The target is a DUF6314 domain-containing protein from Pseudonocardiaceae.

Target sequence: MHNPPSDDEARLFAALPGEWTITRTLPGLGRMTGSARFRPGGPDLLHYREDGKLTLDGGQVLDVYREYHYRLEPGLIRICFAEPGPPRTLHVLRLNQAAASDVHLCGRDTYAGHYEFPDDDRFTVRMRVTGPAKDYSIETTYERAR

Starting minibinder: MKLNLPAKIPIRTKDGRITATQTPIEVDDDNIKFKVIEYDENGKVIEEKIVTFPRDKVTIKLP

The predicted pose of the binder on its target:
Amino acid sequence: MHNPPSDDEARLFAALPGEWTITRTLPGLGRMTGSARFRPGGPDLLHYREDGKLTLDGGQVLDVYREYHYRLEPGLIRICFAEPGPPRTLHVLRLNQAAASDVHLCGRDTYAGHYEFPDDDRFTVRMRVTGPAKDYSIETTYERAR
Amino acid sequence: MKLNLPAKIPIRTKDGRITATQTPIEVDDDNIKFKVIEYDENGKVIEEKIVTFPRDKVTIKLP
């Protein structure tokens, strides 16, 4: 059996660097527009940063940001929180037909992600967050800026 | 307006121990409010409080 799935993750990882525009929908709360950037942070490591404006349903605009570390490992991409201390994994991506899903448990909350990479210039992330006091979905579309 | 934003952010020591969490809970034209929960060395809650900031003085970290 040929094992090309490990090549798919490496190929994706090599294609991510650069600038991306973001559109994000948070039903019941608002919408966000902004930009994201993957920058090399060392061998098999990308630093991810996004910055944007979250326009709430009430009209207020918040400045927002987010950071992750993406790490290429054999047969997968590991997405980690960008925080001090031991690295914590958000999701592990193993591609099947240019898509991947994973679940992250945080206390009593569940962060289920579905990632789709139809080509090198666009990808989407759907996140479902459920817990005792939470049930919402977030859809983010990334489009390469240049 | 009340916020149900997925933005509960841990505050950590250099070695990664959580000392507090902050969550944006309310926003109006001028201000944003956070719920801040503080923890002792064993992870027990020692305080819960509401902190208010001018909106133009903060950038919200998303999880």
């Amino acid at each position: 059996m040929h094992n090309p799935p490990s090549d798919d993750e490496a190929r994706l990882f090599a294609a991510l660097p650069g600038e991306w525009t973001i559109t994000r929908t948070l039903p019941g709360l608002g919408r966000m527009t902004g930009s994201a950037r993957f920058r090399p942070g060392g061998p098999d490591l990308l630093h991810y940063r996004e910055d944007g404006k979250l326009t709430l349903d009430g009209g207020q605009v918040l400045d927002v940001y987010r950071e992750y570390h993406y790490r290429l490992e054999p047969g997968l991409i590991r997405i980690c929180f960008a925080e001090p201390g031991p690295p914590r994994t958000l999701h592990v991506l193993r591609l099947n037909q240019a898509a991947a899903s994973d679940v992250h448990l945080c206390g009593r909350d569940t962060y289920a992600g579905h990632y789709e990479f139809p080509d090198d210039d666009r990808f989407t992330v759907r996140m479902r967050v459920t817990g005792p006091a939470k049930d919402y979905s977030i859809e983010t579309t990334y489009e390469r800026a240049r | 307006m009340k916020l149900n934003l997925p933005a509960k952010i841990p505050i950590r020591t250099k070695d990664g121990r959580i000392t507090a969490t902050q969550t944006p809970i309310e926003v109006d034209d001028d201000n944003i409010k956070f719920k801040v929960i503080e923890y002792d060395e064993n992870g027990k809650v020692i305080e819960e409080k509401i902190v208010t900031f001018p909106r133009d003085k903060v950038t919200i970290k998303l999880p």

All structures and binding changes here are computed predictions, and none has been confirmed by measurement.

## Candidate 1

The binder edits are Asn4 to Phe, Asp15 to Phe and Lys61 to Phe. Asn4 and Asp15 only graze the target, while Lys61 rests against the target's Tyr65. How would you characterise their impact on the bound state?

Prediction: It is greatly destabilised, and no reliable pose emerges. Three aromatic rings may be too bulky for these loop positions. The starting design remains the baseline.

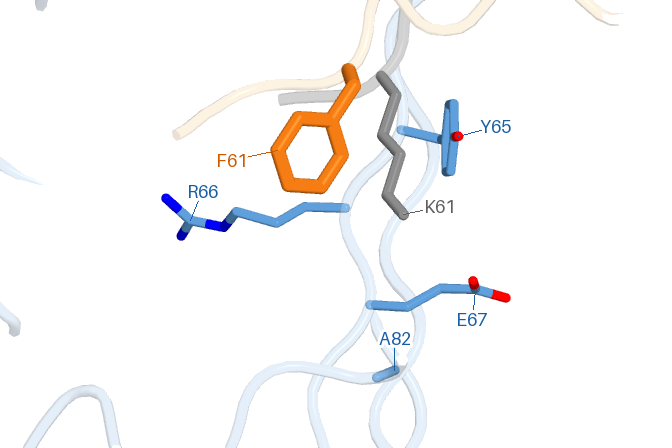
Lys61 to Phe near the target's Tyr65 and Arg66, with the old side chain gray, the new one orange and target residues blue. In every panel, a dashed line is a polar contact in that particular model; the text counts only contacts that most of the models share.

## Candidate 2

Next come Asn4 to Val, Gly16 to Val, Lys61 to Met and Pro63 to Met. Asn4 and Gly16 skim the target, Lys61 meets its Tyr65, and Pro63 makes a backbone hydrogen bond to its Tyr68. What's the binding verdict?

Prediction: Unfavorable, with weaker binding and an uncertain pose. Losing glycine's flexibility could strain the loop, though any of the edits might be responsible.

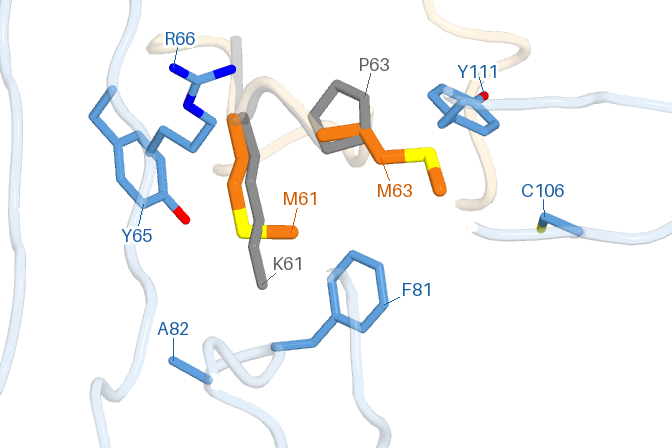
Pro63 to Met and Lys61 to Met, with the target's Tyr65, Phe81 and Tyr111.

## Candidate 3

The edits are Met1 to Ala, Leu5 to Ala, Arg12 to Leu and Lys61 to Met. On the target, Met1 touches Leu56, Leu5 touches Leu29 and Leu54, Arg12 forms a salt bridge with Glu83, and Lys61 meets Tyr65. Assess whether this damages binding.

Prediction: It does, severely, leaving no dependable pose. The two alanines probably cover the target's leucines poorly.

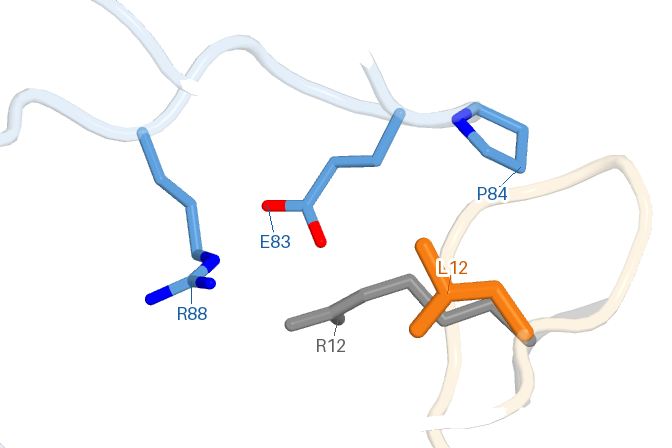
Arg12 to Leu, overlaid on the baseline pose, near the target's Glu83, Pro84 and Arg88.

## Candidate 4

This candidate combines Arg12 to Lys, Asp15 to Asn, Ile60 to Lys and Leu62 to Ala. Arg12 pairs with the target's Glu83, and Asp15 is peripheral. Ile60 and Leu62 hydrogen-bond to the target's backbone, and Leu62 also lies against its Val64 and Arg66. Determine whether binding rises.

Prediction: No, it falls, and the pose is unresolved. Backbone pairing may need support from the hydrophobic side chains removed here.

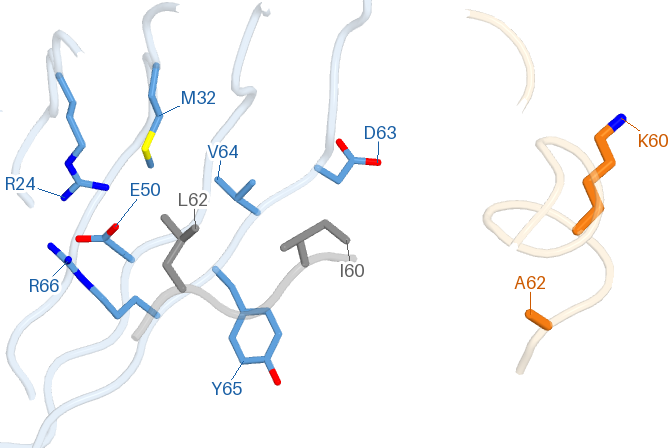
Leu62 to Ala and Ile60 to Lys, overlaid on the baseline pose, beside the target's Asp63 through Arg66.

## Candidate 5

Consider Met1 to Ser, Asp15 to Asn, Val27 to His and Leu62 to Asp. Asp15 hardly reaches the target, whose Leu56 meets Met1, Gln60 meets Val27, and Val64 and Arg66 meet the binder's Leu62. Would you say this variant binds more tightly or more loosely than the baseline?

Prediction: Much more loosely, with no trustworthy pose. Three hydrophobic contact residues turn polar, which plausibly costs packing.

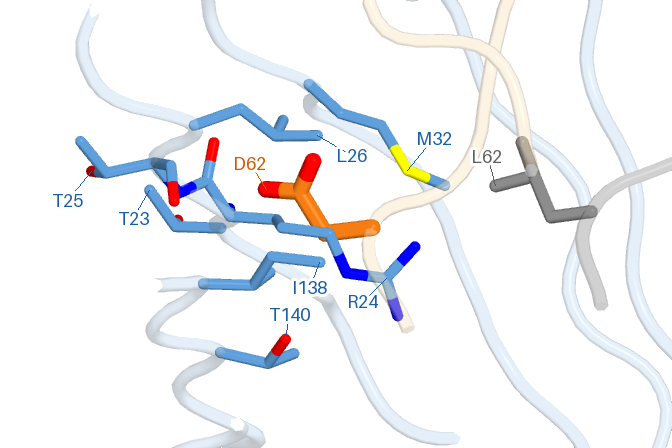
Leu62 to Asp, overlaid on the baseline pose, with the target's Arg24, Leu26 and Met32.

## Candidate 6

The edits are Asn4 to Asp, Arg12 to Tyr, Arg55 to Ile and Pro63 to Ile. Asn4 brushes the target's Tyr136, and Arg12 pairs with its Glu83 but sits near its positive Arg88. Arg55 lies on the target's Gln60 and Leu62 and hydrogen-bonds to its Val61 backbone, while Pro63 bonds to its Tyr68. Evaluate the set: better binder, worse binder, or equivalent?

Prediction: A far better binder, and the new baseline. Asp4 settles against the target's Tyr136 and Tyr12 against its Pro84. Ile55 keeps arginine's packing partners without the hydrogen bond. Ile63 adds a backbone hydrogen bond to the target's Arg66, and the binder's Asp28 gains one to the target's Gln60.

Tyrosine likely relieves charge repulsion, and isoleucine suits a leucine neighbour. Unlike proline, Ile63 also has a backbone NH to donate. The credit cannot be divided among these edits.

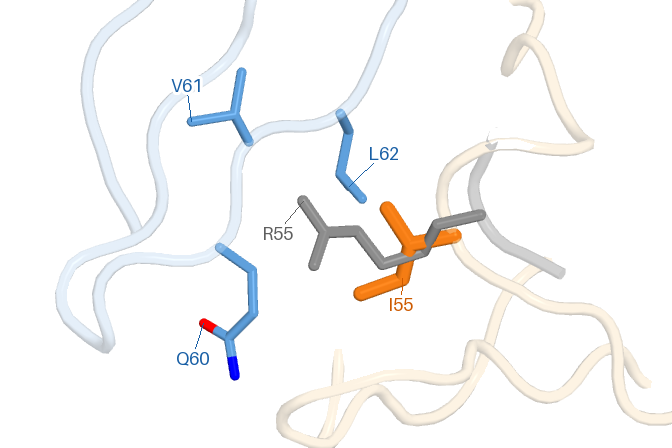
Arg55 to Ile beside the target's Gln60, Val61 and Leu62.

## Candidate 7

Now take Leu5 to Val, Val58 to Asn, Lys61 to Tyr and Ile63 to Pro. On the target, Leu5 covers Leu29 and Leu54, Val58 grazes Asp63, Lys61 meets Tyr65, and Ile63 bonds to Arg66 and Tyr68. What happens to the bound state?

Prediction: It is strongly destabilised, and its geometry is uncertain. Restoring proline removes a backbone donor, and valine may fall short of the target's leucines.

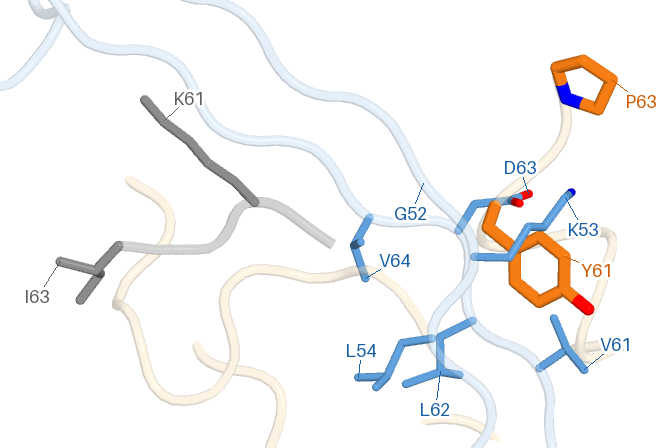
Ile63 to Pro and Lys61 to Tyr, overlaid on the baseline pose, with the target's Leu54 and Val61 through Val64.

## Candidate 8

The edits are Ile9 to Glu, Ile11 to Lys and Phe53 to Lys. All three are binder strand residues without a lasting target contact. What's the verdict on binding?

Prediction: Favorable, with stronger binding, so this becomes the baseline. Glu9 hydrogen-bonds to the target's Tyr65, while neither lysine holds a contact. Elsewhere, Asp4 gains a salt bridge with the target's Lys134, and Ile60 packs against the target's Leu62. A carboxylate is a good partner for a tyrosine hydroxyl, though the lysines may help indirectly.

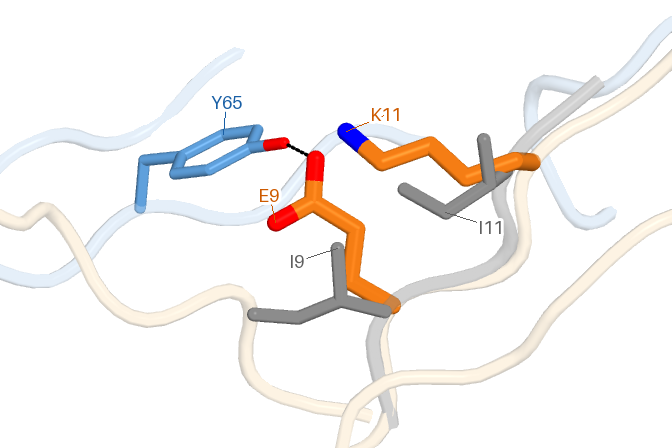
Ile9 to Glu and Ile11 to Lys, with the target's Tyr65.

## Candidate 9

Here the edits are Thr13 to Asp, Val45 to Pro and Val51 to Ile, at positions that do not steadily touch the target. Assess whether they harm binding.

Prediction: They don't; binding is about the same. The new residues also stay clear of the target, which probably explains the tolerance. The baseline is unchanged.

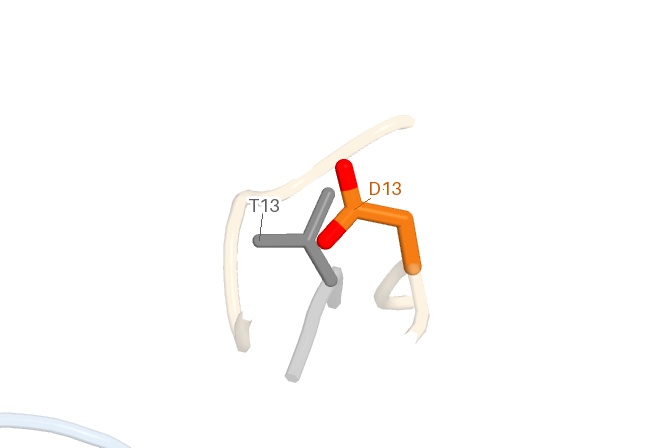
Thr13 to Asp, with no target residue close enough to draw.

## Candidate 10

This candidate carries Ile55 to Met, Ile60 to Arg, Lys61 to Tyr and Ile63 to Asp. Ile55 and Ile60 both touch the target's Leu62, Lys61 meets its Tyr65, and Ile63 rests on its Tyr111. Does binding rise?

Prediction: No, it falls sharply, and no convincing pose appears. Charges at binder positions 60 and 63 are probably poor replacements for hydrophobic contacts.

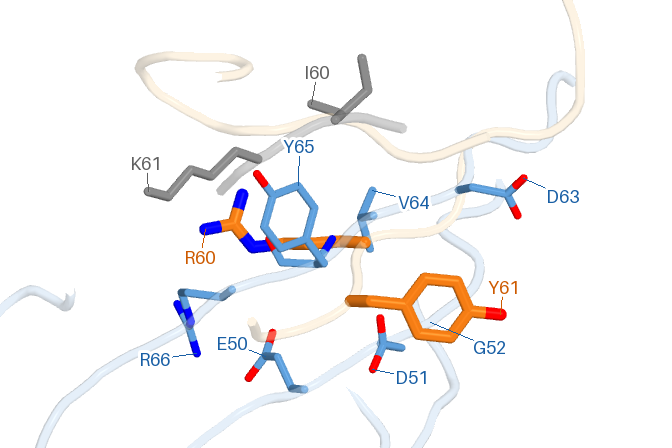
Ile60 to Arg and Lys61 to Tyr, overlaid on the baseline pose, near the target's Asp63 through Arg66.

## Candidate 11

The edits are Pro6 to Ile, Asp28 to Glu, Leu62 to Lys and Ile63 to Leu. On the target, Pro6 touches Tyr136 and Ile138, Asp28 bonds to Gln60, and Ile63 meets Tyr111. The binder's Leu62 lies against the target's Val64 and Arg66. Can you tell whether this variant binds more tightly or more loosely?

Prediction: Far more loosely, with the pose in doubt. Lys62 would bring positive charge beside the target's Arg66, one plausible cause.

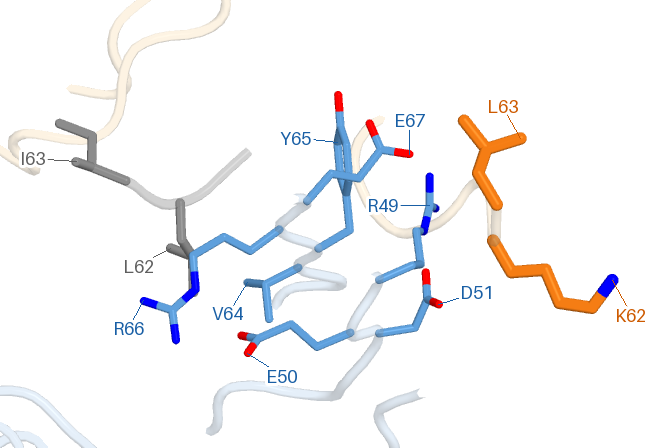
Ile63 to Leu and Leu62 to Lys, overlaid on the baseline pose, near the target's Val64, Tyr65 and Arg66.

## Candidate 12

Next are Val27 to Ala, Asp29 to His, Ile55 to Phe and Leu62 to Lys. Val27 and Ile55 pack against the target's Gln60, which Asp29 only brushes, and the binder's Leu62 meets the target's Val64 and Arg66. Better binder, worse binder, or equivalent?

Prediction: A much worse binder, without a reliable pose. Lys62 is again a suspect, but the resized side chains around the target's Gln60 may also fit badly.

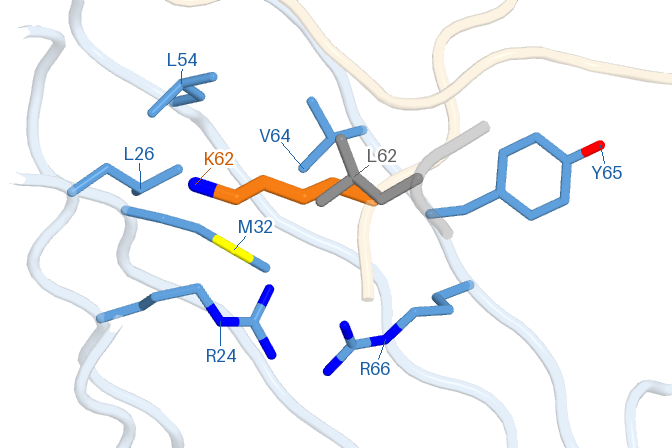
Leu62 to Lys, overlaid on the baseline pose, with the target's Arg24, Val64 and Arg66.

## Candidate 13

The edits are Glu9 to Ile, Glu38 to Phe, Val45 to Pro and Ile55 to Lys. Glu9 bonds to the target's Tyr65, Ile55 covers its Gln60 and Leu62, and the other two hold no contact. How would you describe the effect on the bound state?

Prediction: It is heavily destabilised. Ile9 loses the hydrogen bond, and Lys55 keeps only the target's Leu62. Pro6 picks up the target's Leu26, but the Asp4 salt bridge, the Asp28 hydrogen bond and Ile60's packing disappear. The edits seem to loosen the interface beyond their own sites.

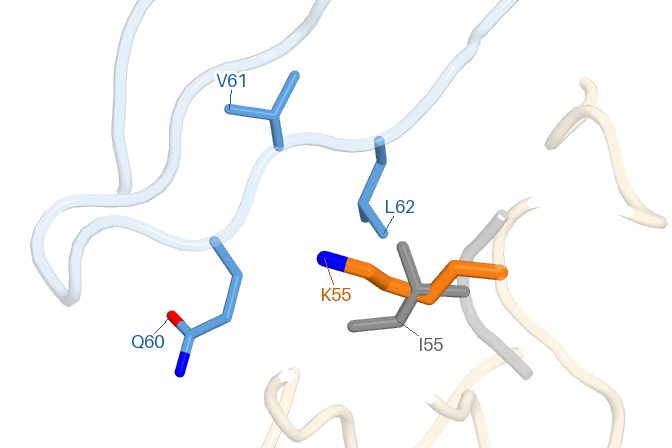
Ile55 to Lys beside the target's Gln60, Val61 and Leu62.

## Candidate 14

Glu9 to Ile and Ile55 to Lys now come with Pro10 to Val and Tyr12 to Arg. Glu9 and Ile55 start with the contacts just described, Pro10 has none, and Tyr12 lies on the target's Glu83 and Pro84, hydrogen-bonding to the former. What's the binding verdict?

Prediction: Unfavorable, with much weaker binding. The previous candidate's contact changes recur, which points toward the two shared edits. Arg12 also sits near the target's Arg88, where repulsion is likely.

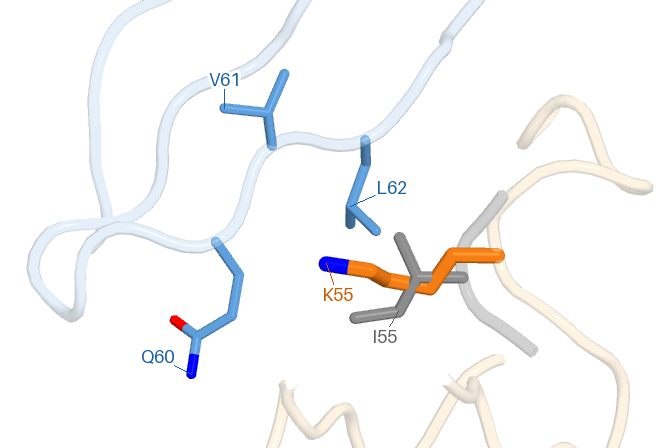
Ile55 to Lys, with the target's Gln60 through Leu62.

## Candidate 15

Consider Pro6 to Lys, Glu9 to Val, Tyr12 to His and Ile63 to Met. On the target, Pro6 touches Tyr136 and Ile138, Glu9 bonds to Tyr65, and Tyr12 covers Glu83 and Pro84. Ile63 meets the target's Tyr111 and bonds to its Arg66 and Tyr68. Assess whether binding suffers.

Prediction: It does, badly. Lys6 keeps the target's Tyr136 but approaches its positive Lys134, and Val9 makes no steady contact. His12 preserves the packing without the hydrogen bond, while Met63 trades its contacts for the target's Phe81. Repulsion and lost hydrogen bonds probably add up.

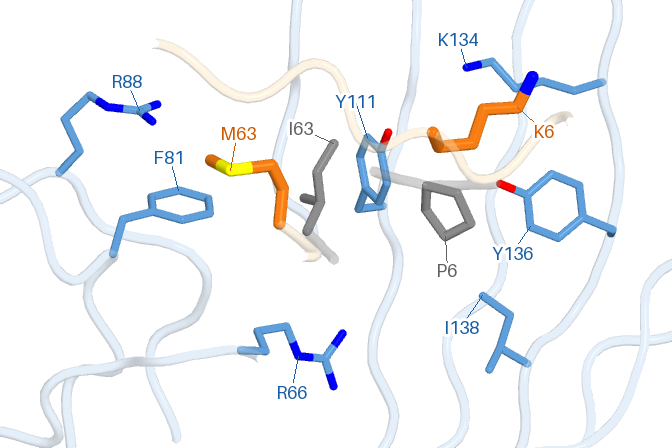
Ile63 to Met and Pro6 to Lys, with the target's Phe81, Tyr111, Lys134 and Tyr136.

## Candidate 16

The edits are Asp4 to Ala, Glu9 to Ile and Leu62 to Ile. Asp4 engages the target's Lys134 and Tyr136, Glu9 its Tyr65, and the binder's Leu62 its Val64 through Arg66. Determine whether binding rises.

Prediction: No, it drops steeply. Ile62 retains leucine's contacts, but Ala4 merely skims the target and Ile9 loses the hydrogen bond. Ile60's packing and Ile63's bond to the target's Tyr68 also go. Removing the two acidic groups is a likely cause, although isoleucine's branching could disturb its neighbours.

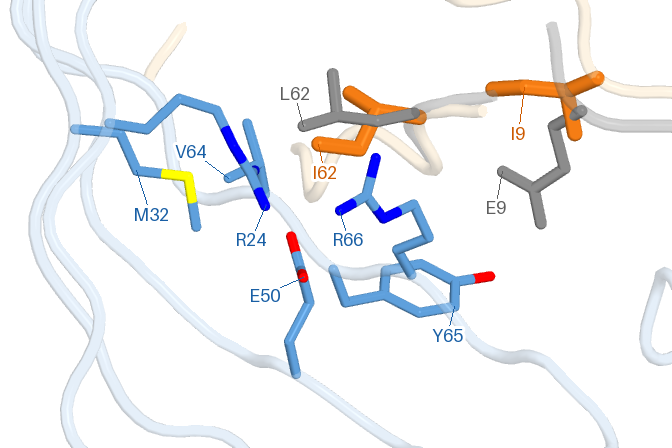
Leu62 to Ile and Glu9 to Ile, with the target's Val64, Tyr65 and Arg66.

## Candidate 17

This set is Glu9 to Phe, Val27 to Asp and Thr59 to His. Glu9 bonds to the target's Tyr65, Val27 touches its Gln60, and Thr59 nestles against its Asp63, Val64 and Tyr65. Would you expect tighter or looser binding than the baseline?

Prediction: Much looser, with no credible pose. Phenylalanine cannot replace glutamate's hydrogen bond, and histidine may crowd the target strand.

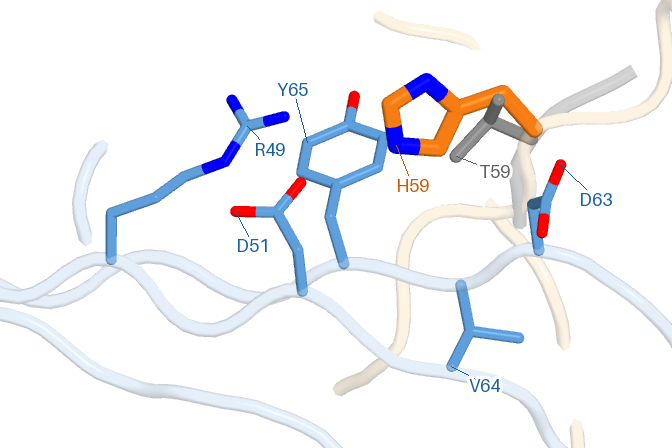
Thr59 to His beside the target's Asp63, Val64 and Tyr65.

## Candidate 18

The edits are Asp4 to Ala, Ile32 to Trp, Thr59 to Trp and Leu62 to Val. Asp4 pairs with the target's Lys134, and Ile32 touches the target's Leu62. Thr59 and the binder's Leu62 line the target strand around Val64. Evaluate the result: better, worse, or equivalent?

Prediction: A far worse binder, whose pose is undetermined. Two tryptophans may be too large for sites that hold compact side chains.

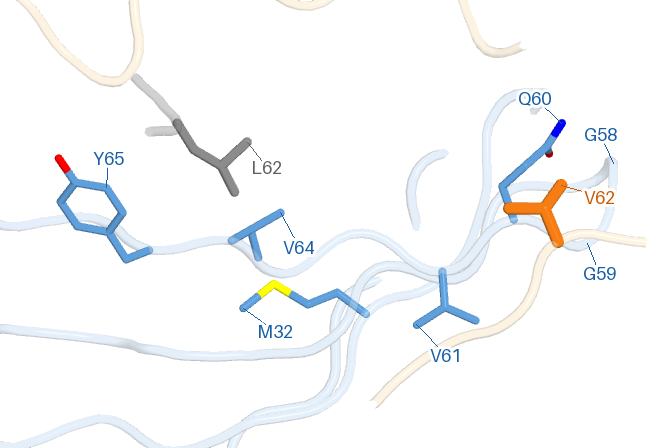
Leu62 to Val, overlaid on the baseline pose, with the target's Met32, Val64 and Tyr65.

## Candidate 19

Take Pro10 to Thr, Gln22 to Tyr, Val45 to Pro and Ile46 to Thr. None of these binder residues keeps a contact with the target. How would you characterise the impact on the bound state?

Prediction: It is stabilised, and all four edits are kept. The new residues make no steady target contact, and Asp4 loses its salt bridge with the target's Lys134. The contacts do not explain the gain, which might come from the binder's own fold.

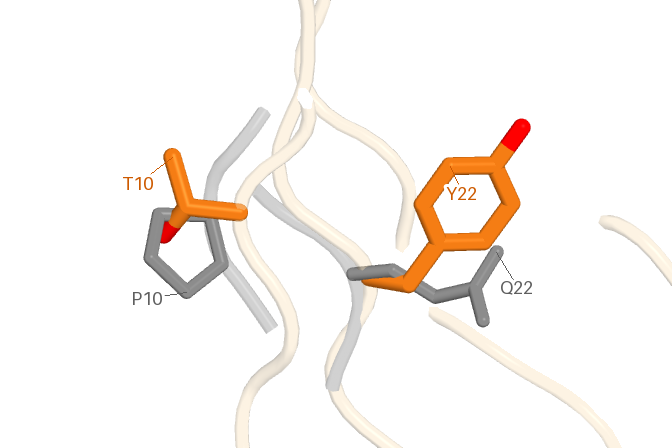
Pro10 to Thr and Gln22 to Tyr, with no target residue close enough to draw.

## What this target wants

The best design is candidate 19, which also carries the edits of candidates 6 and 8. It is predicted to bind far better than the starting design, with a confidently modelled interface.

Final sequence: MKLDLPAKETKYTKDGRITATYTPIEVDDDNIKFKVIEYDENGKPTEEKIVTKPIDKVTIKLI

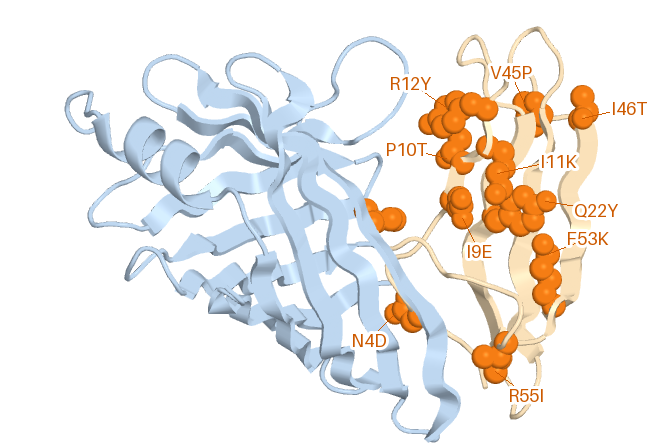
The final complex, with the target pale blue, the binder pale orange and side chains that differ from the start as orange spheres.

Because the edits came in groups, preferences at single positions are inferences. The predictions favor a binder tail, residues 59 to 63, that pairs its backbone with the target strand from Asp63 to Arg66. That tail does best with compact Thr59, Lys61 against the target's Tyr65, and hydrophobic Ile60, Leu62 and Ile63.

Near the binder's other end, the predictions favor Leu3 and Leu5 on the target's Leu56, Leu29 and Leu54, with Asp4 and Pro6 on its Tyr136. Asp4's salt bridge appears dispensable. They also favor an acceptor such as Glu9 for the target's Tyr65, a neutral aromatic such as Tyr12 on its Pro84, and the aliphatic Val27 and Ile55 around its Gln60.

The predictions argue against charges at binder positions 60, 62 and 63, bulky rings at 59 and 61, and a hydrophobic residue in place of Glu9. Positive side chains near the target's Arg66, Arg88 or Lys134 also look best avoided.